A nanobody against the TMV resistance protein N-like of Cryptomeria japonica

The starting design was a nanobody that sat against its target, the TMV resistance protein N-like of Cryptomeria japonica, using both its framework and its CDR loops. All structures and binding effects described here were calculated, and none was measured. Residues are numbered sequentially along each chain, without an antibody numbering scheme.

The target sequence, possibly a single domain of the protein, was: MARPNGPFGKIMPPSSSTTIKSVWYDVFINHRGPDTKQTLAASIYSALKPLGVEVFLDEPELQLGDSIPFELQYAITTSFLHIVILSPRYAESTWCLQELSLMLKTGQKVILVFYNVDISDIRYIKGNYAKAFSKHEAQARYTSQMLEEWKMALQTVSFFKDHTVNNEE

The starting nanobody was: EVQLVESGGGLVQPGGSLRLSCVGSGRIASSYFMGWYRQAPGQEPEFLARIMSDGSTGYADSVKGRFTISRDLAKSTVYLQMDYLKPEDTAVYYCNAGFLGSRESAWGQGTQVTVSS

Framework residues Y37, P45, F47, Y94 and W107 covered a largely nonpolar target surface that included F8, F70, Y74 and T77. CDR3 ran alongside target S22 and W24, CDR1 also met W24, and CDR2 reached target T77, F80 and T106. A script chose the edits, and each mutant was built from and compared with the incumbent, the best design up to that point.

The first mutant changed R to Y at position 103, in CDR3. The arginine had shared a backbone hydrogen bond with target W24, lain against W24 and E54, and formed a salt bridge with D26. The computation gave much weaker binding, and the edit was dropped. No reliable pose emerged, perhaps because a neutral ring could not replace a long, positive side chain beside two acidic residues.

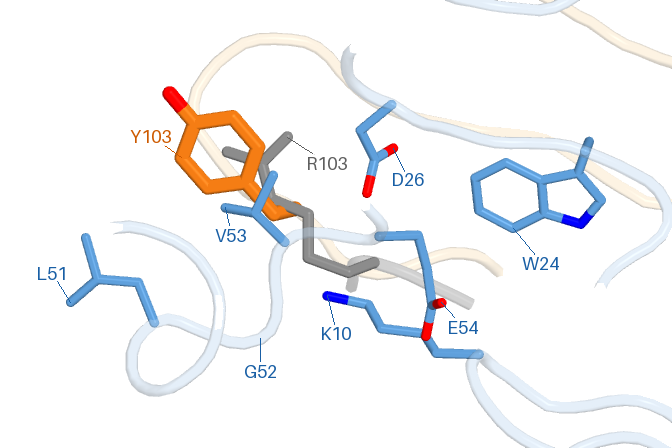
R to Y at position 103 near target W24, D26 and E54, with the old side chain gray, the new one orange and target residues blue. Throughout, dashed lines are the polar contacts of just the one model drawn; the text counts only contacts that most of the models share.

The next edit was G to N at position 58, in CDR2, where the glycine had only grazed target T106. Predicted affinity turned out far higher, and this mutant became the incumbent. The asparagine hydrogen-bonded to the backbone of target G107, and binder D61 exchanged its salt bridge with target K105 for a backbone hydrogen bond. A short polar side chain probably anchored an edge that glycine had left loose.

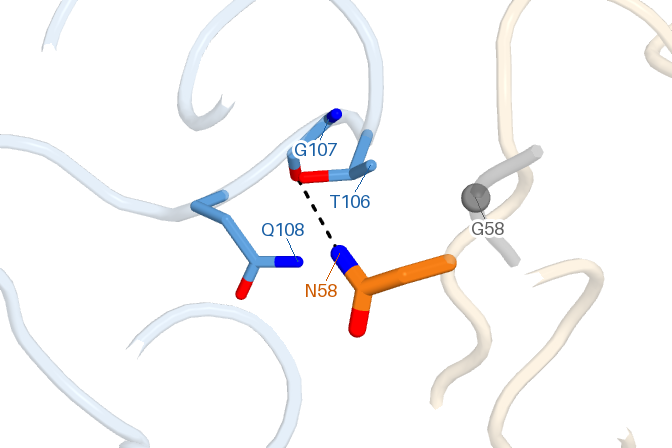
G to N at position 58, with target T106, G107 and Q108.

Also in CDR2, R was changed to N at position 50. The arginine had hydrogen-bonded to target Q108 and to the backbone of T77 and S79. The model estimated that this greatly diminished binding, so arginine stayed. Asparagine kept only the bond to T77, the pose shifted, and binder N58 and D61 lost their hydrogen bonds to the target. The shorter side chain apparently could not span the same partners.

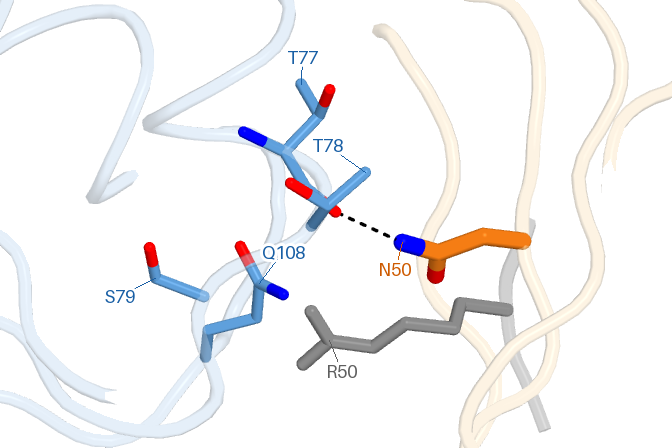
R to N at position 50, with target T77, S79 and Q108.

Another mutant changed R to W at position 103, where the incumbent's arginine bonded to the backbone of target W24 and rested against W24 and E54. Much weaker binding was computed, and the edit was discarded. The complex could not be placed with confidence, which suggested, as with tyrosine, that an aromatic ring was a poor substitute here.

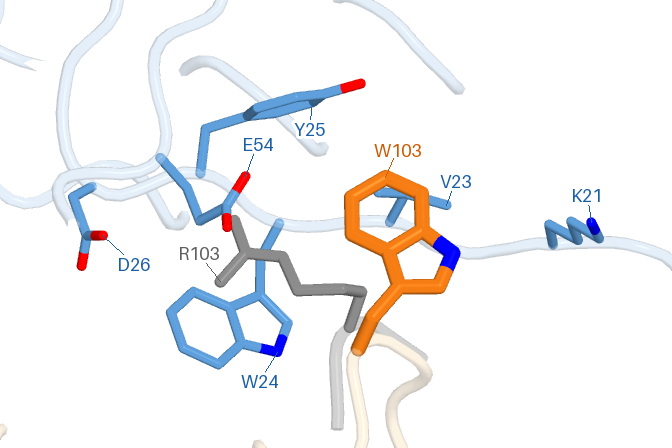
R to W at position 103, laid onto the earlier pose, near target W24, D26 and E54.

Two CDR3 edits were then combined, F to I at position 99 and R to L at position 103. The phenylalanine had merely brushed target W24, against which the arginine was closely held. Predicted affinity came out far lower, with no dependable pose, and neither edit was kept. Losing the arginine was a plausible cause, although the pairing prevented a firm attribution.

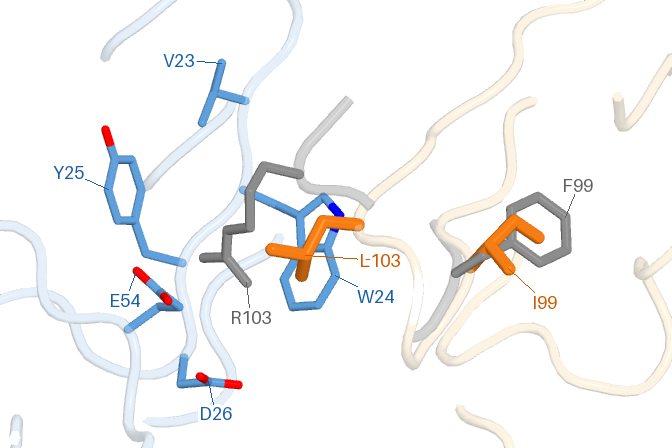
F to I at position 99 and R to L at position 103, laid onto the earlier pose, near target W24, D26 and E54.

The same two neighbours of target W24 were next changed differently, F to M at position 99 and R to K at position 103. By the model's estimate binding fell sharply, and the incumbent stood. Again the pose was uncertain. Lysine preserved the charge, so arginine's flat, hydrogen-bonding guanidinium group may have mattered too, unless the methionine was responsible.

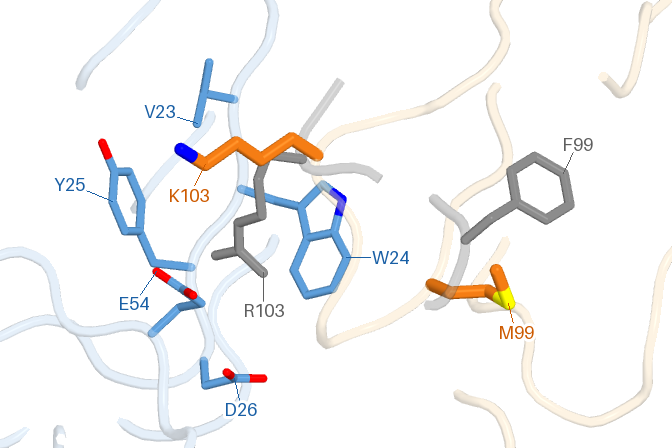
F to M at position 99 and R to K at position 103, laid onto the earlier pose, near target W24, D26 and E54.

The following edit was E to W at position 104, a CDR3 residue that had lain against target K21. The calculation returned much weaker binding and no trustworthy pose, so glutamate was retained. Tryptophan removed a negative charge beside a lysine and added considerable bulk, either of which could have unsettled the loop.

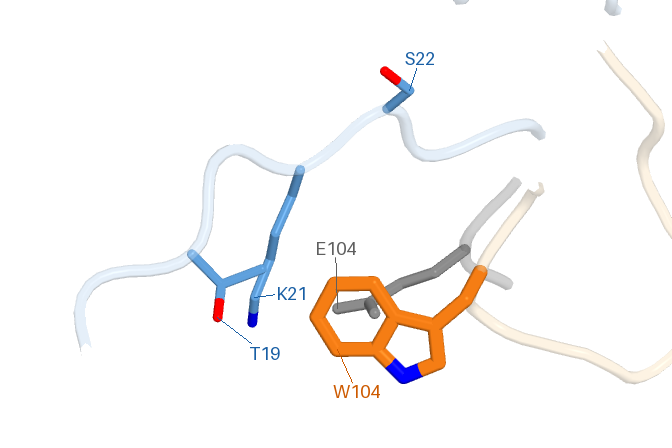
E to W at position 104, laid onto the earlier pose, with target T19, K21 and S22.

One mutant paired I to F at position 28 with E to R at position 104. The isoleucine, in CDR1, had made no lasting contact with the target, while the glutamate adjoined target K21. Modelled affinity was far lower, and both edits were set aside. No convincing pose was found. Repulsion between the new arginine and K21 was a reasonable explanation, but an effect of the phenylalanine could not be excluded.

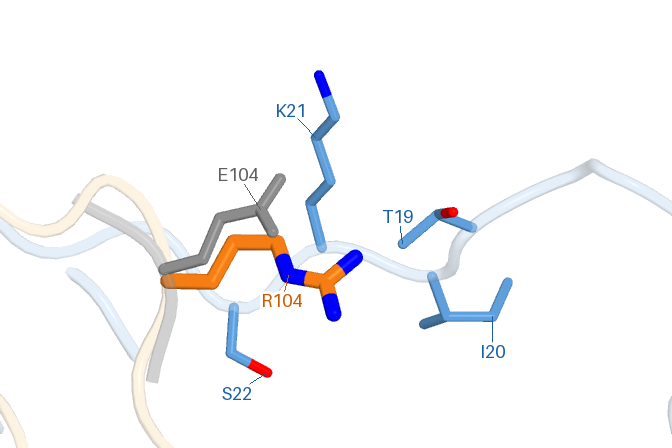
E to R at position 104, laid onto the earlier pose, with target K21 and S22.

In CDR1, Y was changed to K at position 32, where the ring had leaned on target W24. The model estimated that this boosted binding, and the mutant became the incumbent, carrying N58 with it. Lysine still lay against W24 and added a salt bridge to target D26. Its hydrocarbon stem and charged tip seemed to suit an aromatic residue with an acid nearby.

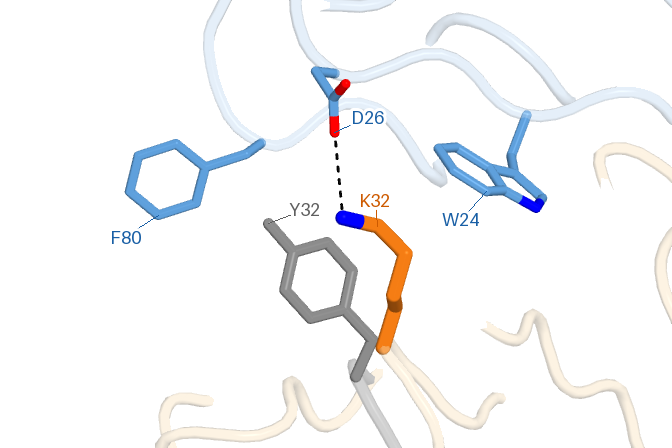
Y to K at position 32, with target W24, D26 and F80.

Two CDR2 edits followed together, M to I at position 52 and S to D at position 53. The methionine had contacted target F80, and the serine had had no stable partner. Tighter binding was computed, and both edits were carried forward. Isoleucine stayed against F80, now joined by binder K32 and F33, while the aspartate made no steady contact. Binder R50 gained a bond to the backbone of target T78, and K32 lost its salt bridge. Closer packing around F80 may have explained the gain, but neither edit could be credited alone.

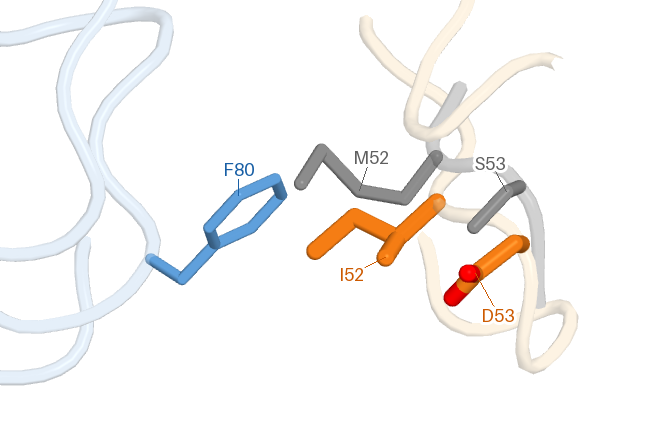
M to I at position 52 and S to D at position 53, with target F80.

In CDR3, N was changed to E at position 96. The asparagine had rested on target Y74 and hydrogen-bonded to it. Predicted affinity turned out lower, and the edit was not adopted. Glutamate kept both interactions, but binder S105 lost a hydrogen bond to the backbone of target S22. The longer, charged side chain may have disturbed the neighbouring part of the loop.

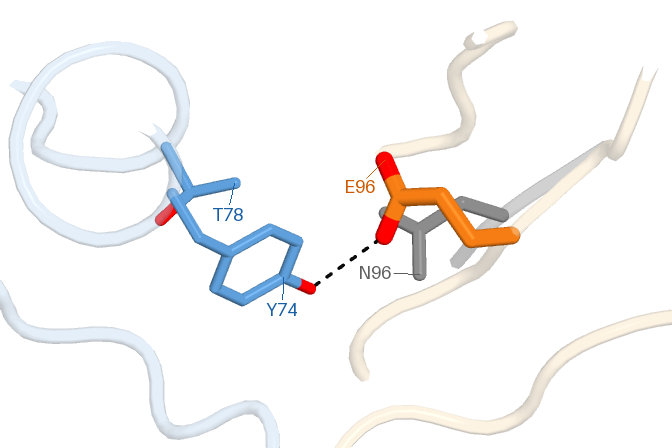
N to E at position 96, with target Y74 and T78.

The next mutant changed S to Y at position 105. This CDR3 serine had hydrogen-bonded to target Y74 and to the backbone of S22. The model estimated essentially no change in binding, and the incumbent remained. Tyrosine gave up those bonds but lay against target S22, V23 and Y74, so added packing appeared to offset the lost polar contacts.

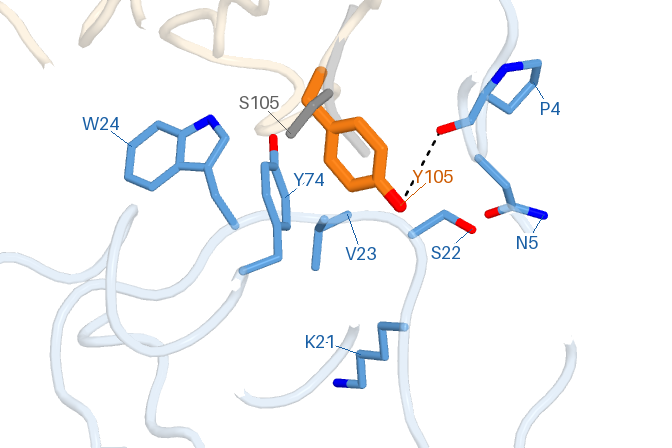
S to Y at position 105, with target S22, V23 and Y74.

A single edit, F to L at position 99, then replaced the residue that skimmed target W24. Computed binding was about the same, and phenylalanine was kept. The leucine's backbone hydrogen-bonded to W24 while binder S102 lost its equivalent bond, apparently an even exchange. This tolerance made position 103 the likelier cause in the earlier pairs, though those had used other residues at position 99.

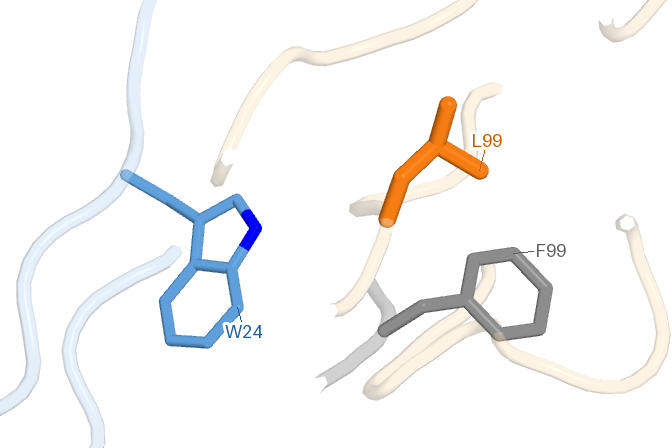
F to L at position 99, with target W24.

Another pair comprised I to R at position 52 and E to R at position 104. The isoleucine had lain on target F80, and the glutamate now formed a salt bridge with target K21. Predicted affinity was far lower, no credible pose was obtained, and neither edit was retained. Charge reversal beside K21 was again suspect, although replacing a nonpolar contact with F80 could also have contributed.

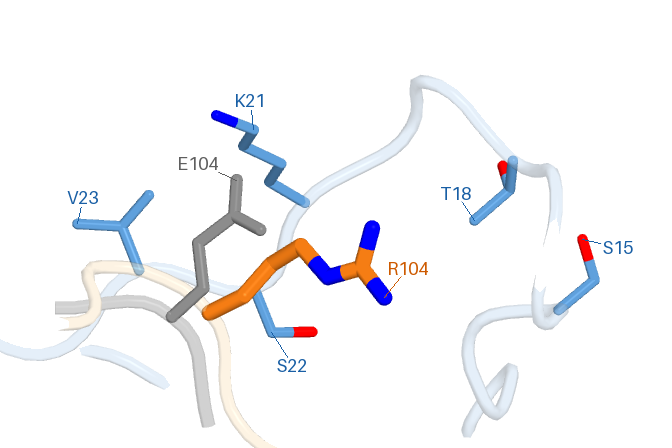
E to R at position 104, with target K21, S22 and V23.

In CDR3, G was changed to M at position 98, where glycine had made only glancing contact with target W24. The model estimated a large loss of binding, and glycine stayed. With no well-defined pose the cause remained uncertain, but the loop may have lacked room for a side chain or needed glycine's backbone flexibility.

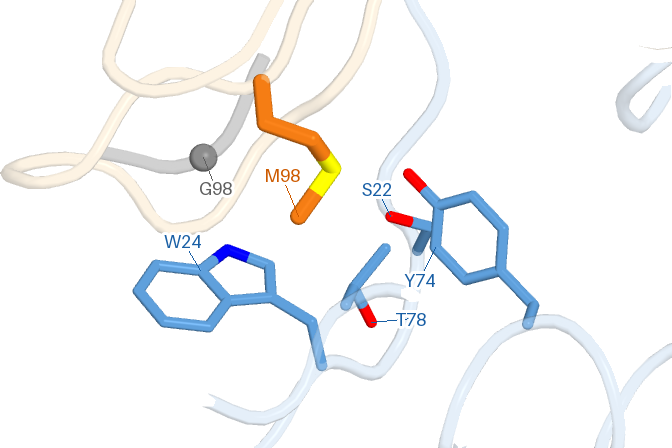
G to M at position 98, with target S22, W24, Y74 and T78.

In CDR2, Y was changed to K at position 59, which had lightly touched target K105, T106 and G107. Computed binding was essentially unaltered, and the incumbent was kept. Lysine made the same marginal contacts, suggesting that this side chain contributed little.

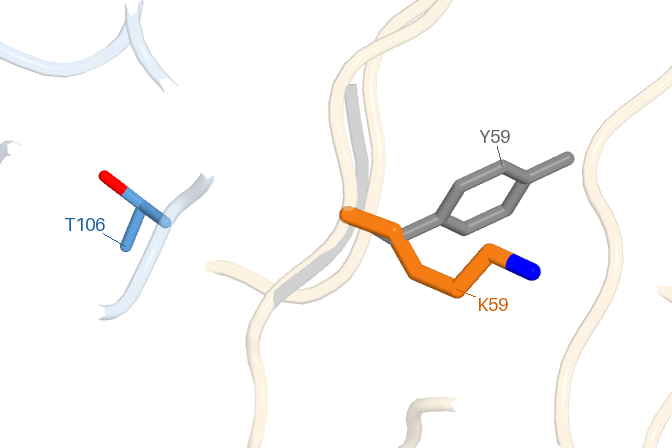
Y to K at position 59, with target T106.

The best design overall therefore carried four edits: Y to K at position 32, M to I at position 52, S to D at position 53 and G to N at position 58. It had a confidently modelled interface and was predicted to bind far better than the start.

Its sequence was: EVQLVESGGGLVQPGGSLRLSCVGSGRIASSKFMGWYRQAPGQEPEFLARIIDDGSTNYADSVKGRFTISRDLAKSTVYLQMDYLKPEDTAVYYCNAGFLGSRESAWGQGTQVTVSS

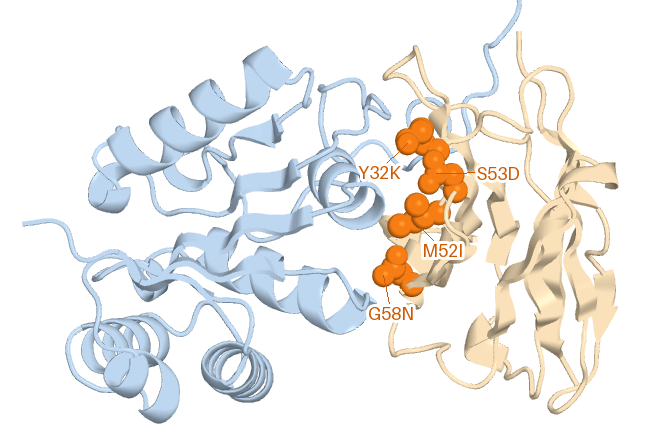
The final complex, with the target pale blue, the binder pale orange and the side chains that differ from the start as orange spheres.

Taken together, the predictions favored a binder that covered target F8, F70, Y74 and T77 with largely aromatic framework residues, although these were never varied. In CDR2 they favored arginine at position 50 to reach the target backbone from T77 to S79, asparagine at 58 to bond to G107, and a nonpolar residue at 52 against F80, with isoleucine tested only alongside aspartate at 53. Around target W24 and D26 they favored lysine at binder position 32 and arginine at 103. The rest of CDR3 was best served by glutamate at 104 facing target K21, neutral asparagine at 96 beside Y74, and glycine at 98. Positions 59, 99 and 105 each tolerated a substitution without gain. The changes to avoid, on these predictions, were shortening R50, replacing R103, placing an acid at 96, adding bulk at 98, and putting a large aromatic or positive side chain at 104.